Minibinder designs against a probable chorismate pyruvate-lyase

The target was a probable chorismate pyruvate-lyase from a Gammaproteobacteria bacterium.

Target sequence: MNKLTPDIADSSNRWLPLSQSSLSASSEWWDWVTDPGSLTSRLKEKSVGDFQVEVVDERWLSNLPRDLRVLFGPVADNHRFWSRKVVLSGRGEPWIQAHTILPEHSLESPLREVMELSKKPLGEFLFNHPELIRSEMDVTPVGSDTWARRSLFYLFSKPVLVAEFFLPSLLGKI

Starting binder: MSAEERGRALLERREDRFSPLRGAIEYFVPNIYDEEELRAWAERIAEAKGLDLEEVILILKAIREEKRRERR

Backbone model:
Amino acid sequence: MNKLTPDIADSSNRWLPLSQSSLSASSEWWDWVTDPGSLTSRLKEKSVGDFQVEVVDERWLSNLPRDLRVLFGPVADNHRFWSRKVVLSGRGEPWIQAHTILPEHSLESPLREVMELSKKPLGEFLFNHPELIRSEMDVTPVGSDTWARRSLFYLFSKPVLVAEFFLPSLLGKI
Amino acid sequence: MSAEERGRALLERREDRFSPLRGAIEYFVPNIYDEEELRAWAERIAEAKGLDLEEVILILKAIREEKRRERR
């Protein structure tokens, strides 16, 4: 059972590198979780022209859990973090809940555009840059029946943390 | 045993505690030349993971030396 707006920092998450996770190659989630390409492009194709991005929340965070904060490198203790949560939907169904976090010092041009995306999908922005570097993927089970993945992206030498929480309707489940 | 060898041995024993961080460490440490900056980040990691600070420093330095050698 999925929560409506999951959070990377939720204490129930068990983030592990994919190679150390319990996610099996035989899992029905495997192809989605391990897809190295743009999920946005794949979802647009699946939607057959009915793809929507709903912005659920955008805010500054003054705190992050210590185990999350350390992922952003040697940043100063008093930095704020920009948080963006969206739901990616197709054909009237919510398919992926995405959460993006980046430190304030990453919000220089051109990455400042992340704050101005509105209903534009973040994946289109990131994957249009050939210099994009992506960390190895971490994954976590979510509840009893789905998964999430996360990666650090590095663009212009600045980190961006992105997680996708897959929803049952992506696989046609009720 | 050298400091680097000690750091690698510690990493092997602590790998499950470091695994979610490994990629970030590999990305950032080769470009950290200020030892005070390295120590500050190690302090945050040690606190976040419940690890000994000096062990974390040795681990970060071992990874830094490994990644710097991989650059050609």
């Amino acid at each position: 059972m999925n929560k409506l707006t999951p959070d990377i920092a939720d204490s129930s998450n068990r983030w592990l590198p994919l190679s150390q996770s319990s996610l099996s190659a035989s899992s029905e989630w495997w192809d989605w979780v391990t897809d190295p390409g743009s999920l946005t492009s794949r979802l647009k194709e699946k939607s057959v022209g009915d793809f929507q991005v709903e912005v659920v929340d955008e805010r500054w965070l003054s705190n992050l859990p210590r185990d999350l904060r350390v992922l952003f490198g040697p940043v100063a203790d008093n930095h704020r973090f920009w948080s963006r949560k969206v739901v990616l939907s197709g054909r009237g169904e919510p398919w992926i809940q995405a959460h993006t976090i980046l430190p304030e010092h990453s919000l220089e041009s051109p990455l400042r555009e992340v704050m101005e995306l509105s209903k534009k999908p973040l994946g289109e922005f990131l994957f249009n840059h050939p210099e994009l570097i992506r960390s190895e993927m971490d994954v976590t089970p979510v509840g009893s029946d789905t998964w999430a993945r996360r990666s650090l992206f590095y663009l212009f030498s600045k980190p961006v943390l992105v997680a996708e929480f897959f929803l049952p309707s992506l696989l046609g489940k009720i | 045993m050298s400091a680097e060898e000690r750091g690698r041995a510690l990493l092997e024993r602590r790998e499950d505690r470091f695994s979610p961080l490994r990629g970030a460490i590999e990305y950032f440490v080769p470009n950290i030349y200020d030892e005070e900056e390295l120590r500050a980040w190690a302090e945050r990691i040690a606190e976040a993971k419940g690890l000994d600070l000096e062990e974390v420093i040795l681990i970060l330095k071992a990874i830094r030396e490994e990644k710097r050698r991989e650059r050609r």

All structures and binding effects described here were predicted by computation, and none was measured in a laboratory.

The first design, P20L/Y27H, had far higher predicted affinity than the starting binder. In the binder's second helix, Pro20 had only grazed the target, whereas Leu20 nestled against target Leu71, Met137, Asp138, Arg150, Ser151 and Leu152, plausibly burying more nonpolar surface. His27 kept the contact with target Tyr154 and added a hydrogen bond to the Ser157 backbone. Nearby, binder Ser19 switched its hydrogen bond from target Gln20 to Asp138. Both replacements were carried forward.

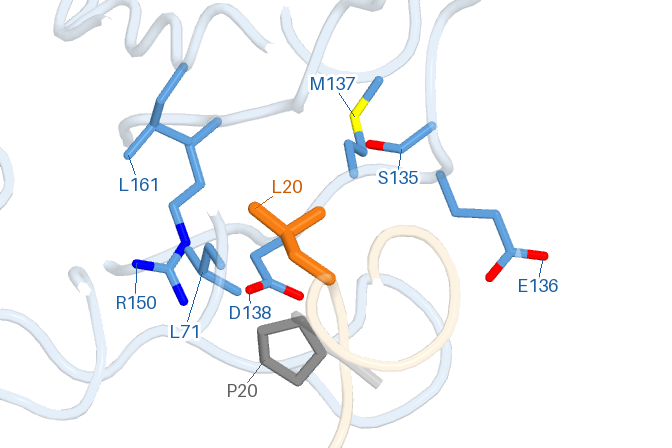
P20L near target Leu71, Met137 and Arg150, with the old binder laid onto the new pose (old side chain gray, new orange, target residues blue). The close-ups each come from a single predicted structure, whose polar contacts are dashed; the discussion ignores those that don't recur across predictions.

When L21M/A24L was modeled, the complex was greatly destabilized. Binder Leu21 had rested on target Val70 and Leu71, and Ala24 had touched Leu71 while its backbone hydrogen-bonded to Tyr154. The variant could not be placed reliably. Crowding near Leu71 was possible, but neither replacement was tested alone.

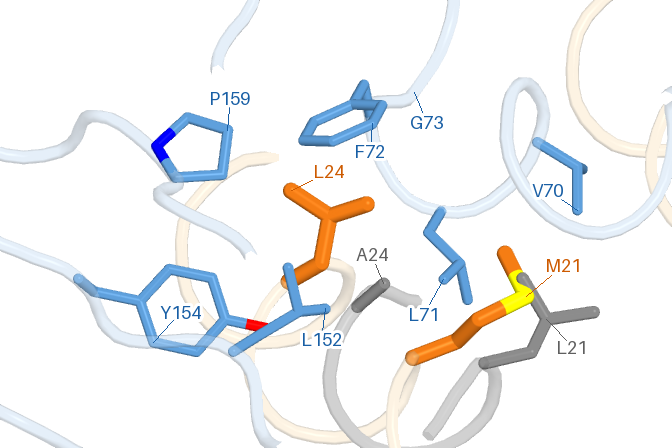
L21M/A24L near target Val70, Leu71 and Tyr154.

The W41R design's affinity was estimated to be far below that of the best design so far. Trp41, in the binder's third helix, had lain against target Gly73 and Pro74 and hydrogen-bonded to the Val70 backbone. No dependable pose emerged, perhaps because a flexible, charged arginine could not cover this loop as a flat ring did.

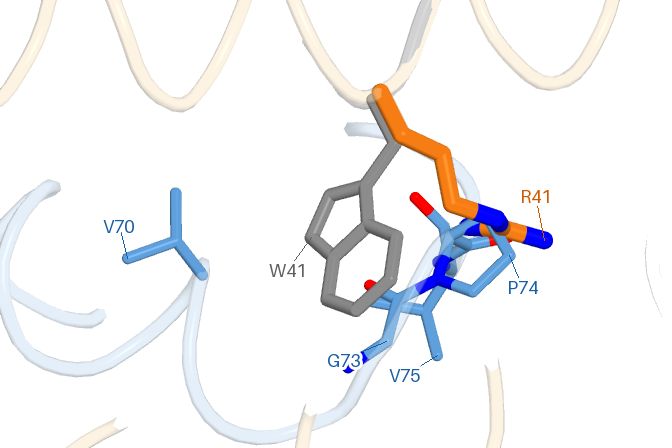
W41R near target Val70, Gly73 and Pro74, laid onto the earlier pose.

The predicted effect of H27Y on binding was neutral, so His27 stayed. The restored tyrosine touched target Tyr154 and Ser157 but lacked the hydrogen bond. That bond therefore seemed dispensable, which pointed to Leu20 as the main source of the earlier gain.

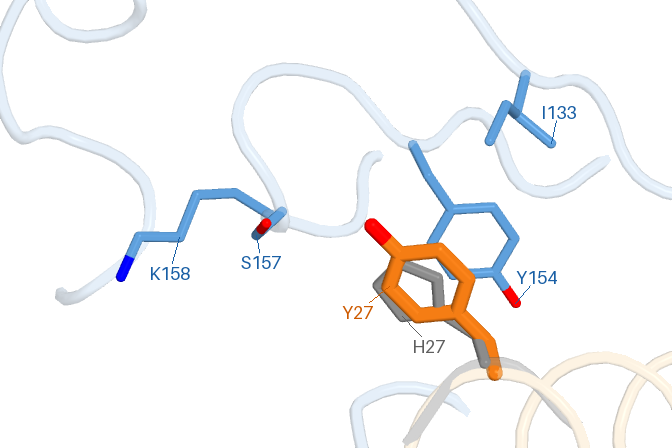
H27Y near target Tyr154 and Ser157.

D16A/E37Q gave much lower predicted affinity than the best design so far. Binder Asp16, in the first helix, had only brushed target Pro17 and Gln20, while Glu37, in the third, had leaned on Pro74. Both replacements removed a negative charge, and the pose became uncertain. These modest contacts did not explain so large a loss.

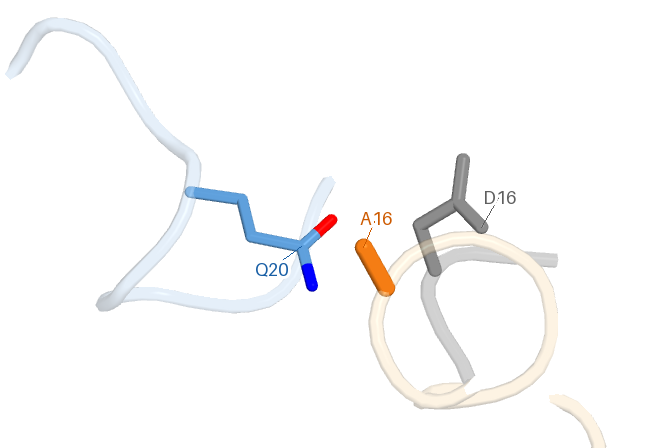
D16A near target Gln20, laid onto the earlier pose.

Modeling S19A/R44Y left the complex much less stable. In the binder loop before the second helix, Ala19 still touched target Pro17 but lost the hydrogen bond to Asp138. In the third helix, Arg44 had formed a salt bridge with target Asp77 and a hydrogen bond to the Val75 backbone. Tyr44 instead lay against Arg66 and Arg69 and hydrogen-bonded to Asp77. The loss could not be assigned to either replacement.

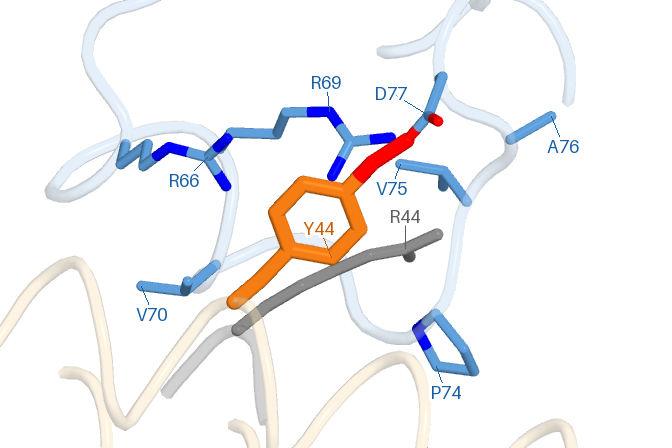
R44Y near target Arg66, Arg69, Val75 and Asp77.

For A24F/H27W, estimated affinity fell far short of the best design so far. Binder Ala24 had sat close to target Leu71 and Tyr154, and His27 against Tyr154 and Ser157. The larger rings yielded no trustworthy pose. Both pairs that enlarged Ala24 had fared badly, suggesting limited room there without proving it.

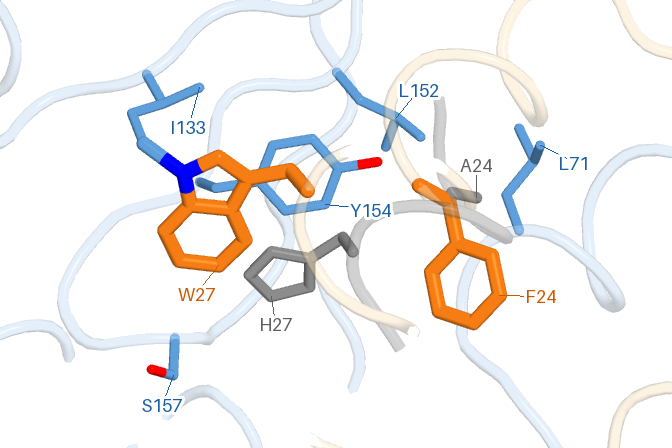
A24F/H27W near target Leu71, Tyr154 and Ser157.

L20I/I45F had a strongly negative predicted effect on binding. Binder Leu20 had occupied the site around target Leu71 and Leu152, and Ile45, in the third helix, had touched Val70. The variant's placement was unresolved. Isoleucine's branch near the backbone or phenylalanine's bulk could each have spoiled the fit.

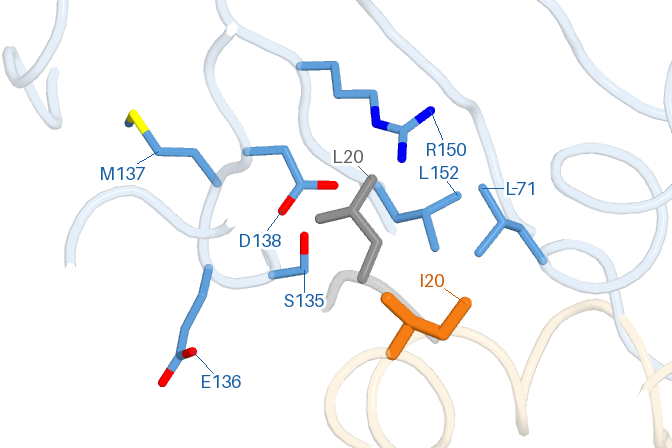
L20I near target Leu71, Met137 and Leu152, laid onto the earlier pose.

With F28H/W41H, predicted affinity was far lower than for the best design so far. Binder Phe28 had contacted target Phe72, Gly73 and Pro159, beside Trp41 on Gly73 and Pro74. No reliable arrangement was found, possibly because the smaller, more polar histidines covered this largely nonpolar patch poorly.

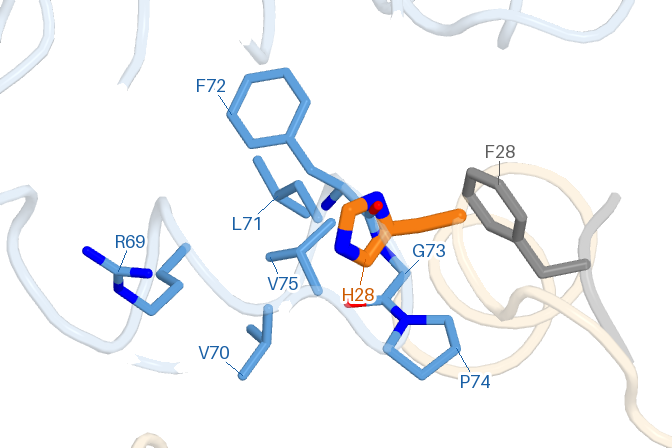
F28H near target Phe72, Gly73 and Pro74, laid onto the earlier pose.

When I32E was modeled, the complex was severely destabilized. Ile32, in the binder loop between the second and third helices, had rested on target Pro74. Glutamate left the pose in doubt, and its charge was probably a poor partner for the nonpolar proline ring.

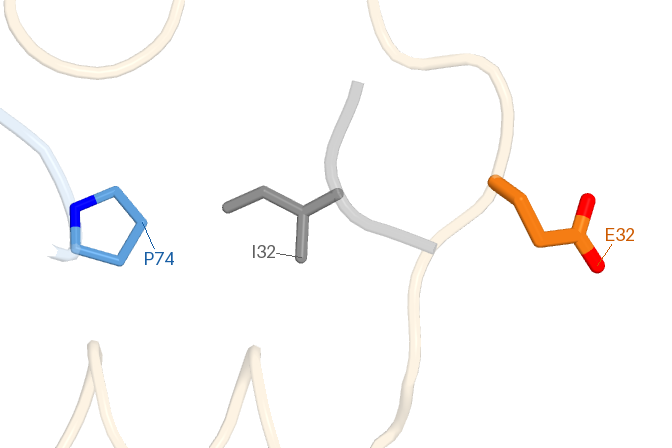
I32E near target Pro74, laid onto the earlier pose.

The S19G design's affinity was estimated to be higher than that of the best design so far. Gly19 gave up serine's hydrogen bond to target Asp138 and only skimmed that residue and Pro17, but the backbone of binder Leu20 now bonded to Asp138. Glycine's small size and flexibility may have let the loop settle into this arrangement. Gly19 was carried forward alongside Leu20 and His27.

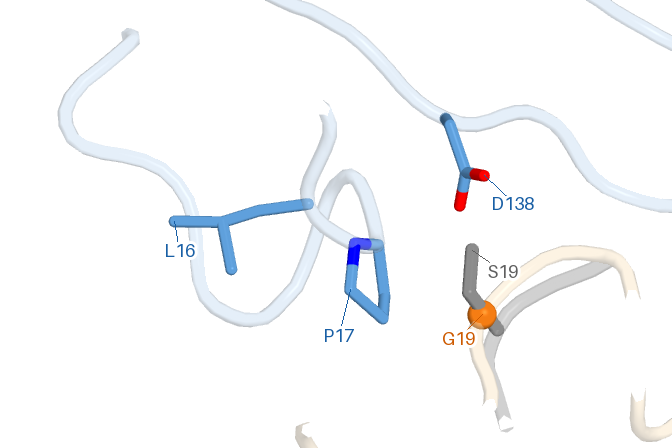
S19G near target Leu16, Pro17 and Asp138.

R44Q was predicted to have a neutral effect and was not kept. Binder Gln44 preserved the hydrogen bond to the target Val75 backbone but lost the salt bridge to Asp77, suggesting that the charge pair contributed little.

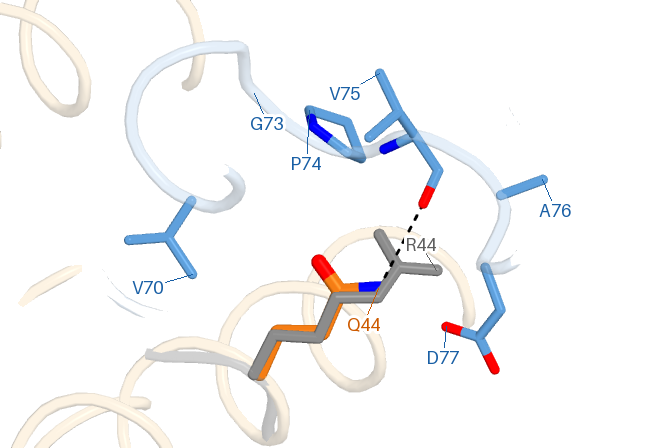
R44Q near target Val75 and Asp77.

G19P lowered predicted affinity relative to the best design so far. Binder Pro19 pressed against target Pro17, but the Leu20 backbone bond to Asp138 disappeared, as did a contact between binder Ala48 and target Val70. The rigid ring may have prevented the loop shape that glycine allowed.

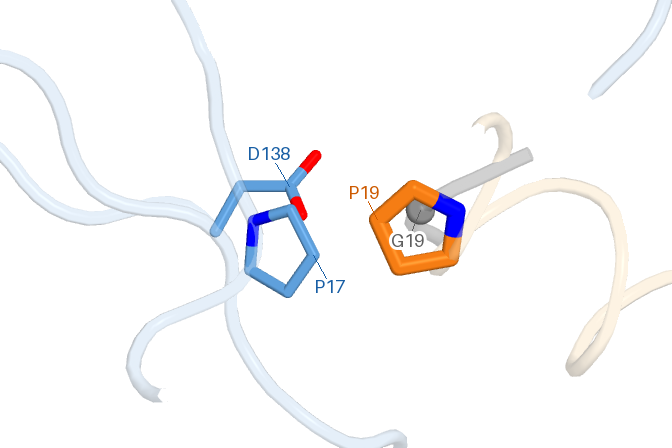
G19P near target Pro17 and Asp138.

In the E15T model, the stability of the complex was essentially unaffected, and Glu15 was retained. This first-helix glutamate had scarcely reached target Pro17 and Gln20. Threonine made fuller contact with Gln20, while binder Ala48 lost touch with target Val70. Both contacts may have been minor, or their effects may have canceled.

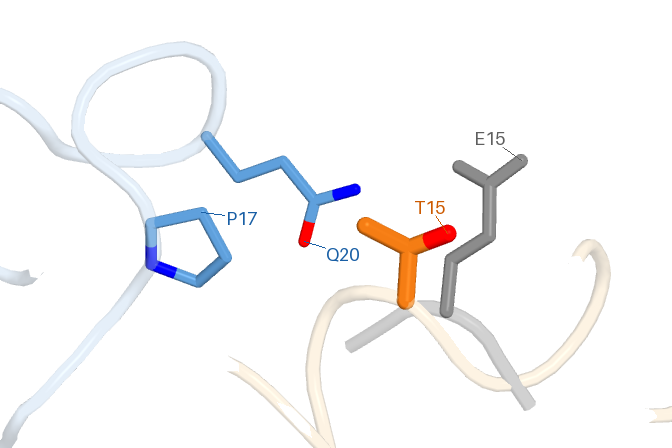
E15T near target Pro17 and Gln20.

The affinity estimated for R44M was close to that of the best design so far, so Arg44 remained. Methionine traded the polar bonds to target Val75 and Asp77 for contact with Arg69 and Val70. Neither bond appeared essential, so their loss alone was an unlikely explanation for the S19A/R44Y result.

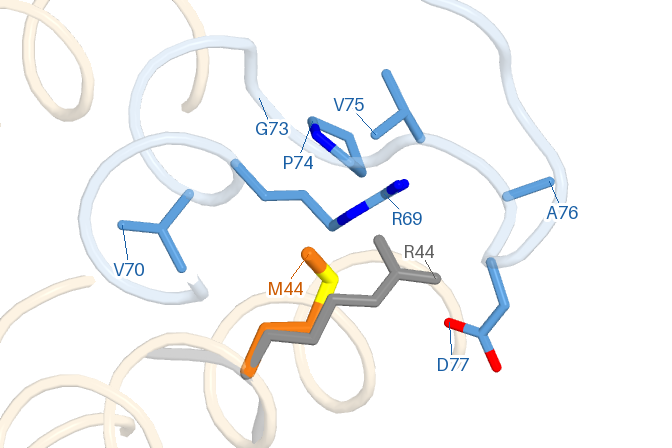
R44M near target Arg69, Val70, Val75 and Asp77.

The computed effect of F28L was neutral, and it was not adopted. Binder Leu28 kept the contacts with target Phe72, Tyr154 and Pro159 but not Gly73. Binder His27 shifted from target Ser157 to Ile133, and the Ala24 backbone gained a hydrogen bond to Tyr154. A nonpolar side chain apparently sufficed at position 28, even without a ring.

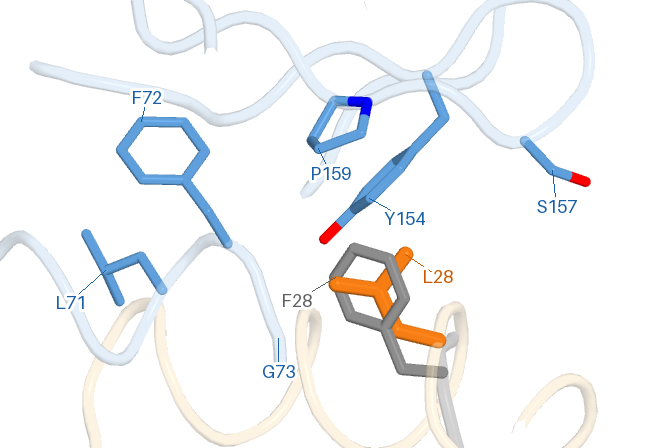
F28L near target Phe72, Tyr154 and Pro159.

W41R, now in the Gly19 background, again gave far lower predicted affinity than the best design so far. Here binder Trp41 had hydrogen-bonded to the backbones of target Val70 and Gly73 while covering Gly73 and Pro74. Arginine once more produced no credible pose, reinforcing the case for a broad ring.

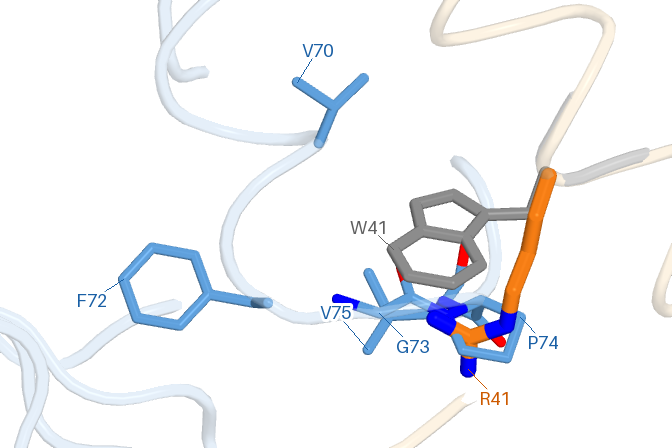
W41R near target Val70, Gly73 and Pro74, laid onto the earlier pose.

When L20Q/W41Y was modeled, the complex was destabilized. Binder Gln20 hydrogen-bonded to target Glu136 and Arg150, but lost leucine's contacts with Leu71, Met137, Ser151 and Leu152 and its backbone bond to Asp138. Binder Tyr41 still covered target Gly73 and Pro74 and bonded to the Val70 backbone, though no longer to that of Gly73. The new polar bonds may not have repaid the lost packing, but either replacement could have contributed.

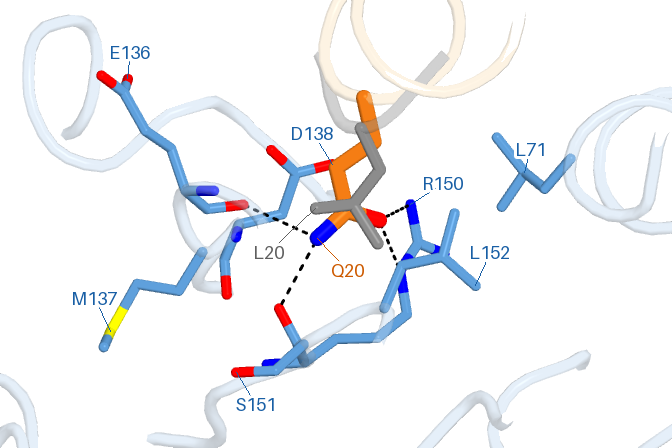
L20Q near target Leu71, Glu136 and Arg150.

The best design overall carried S19G/P20L/Y27H. It had a confidently modeled interface and was predicted to bind far better than the starting binder.

Final binder: MSAEERGRALLERREDRFGLLRGAIEHFVPNIYDEEELRAWAERIAEAKGLDLEEVILILKAIREEKRRERR

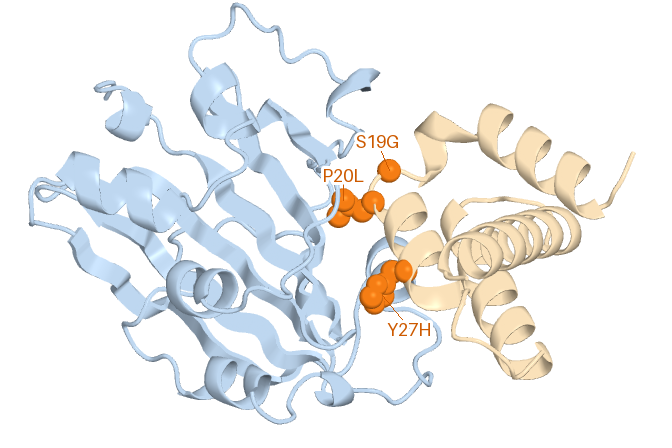
The final complex, with the target pale blue, the binder pale orange and side chains that differ from the start as orange spheres.

The predictions favored leucine at binder position 20, set among target Leu71, Met137 and Leu152, with glycine before it and a backbone hydrogen bond to target Asp138. They also favored nonpolar cover for the target stretch from Val70 to Pro74: tryptophan at binder position 41, isoleucine at 32, and phenylalanine or leucine at 28. Binder Leu21, Ala24 and Ile45 lay along the same stretch and seemed best left alone, although they were changed only in pairs. There was more freedom at position 27 (histidine or tyrosine), 44 (arginine, glutamine or methionine) and 15 (glutamate or threonine). The models argued against Pro19, Glu32 and Arg41 in the binder and, less directly, against added bulk at 24 or a polar side chain at 20.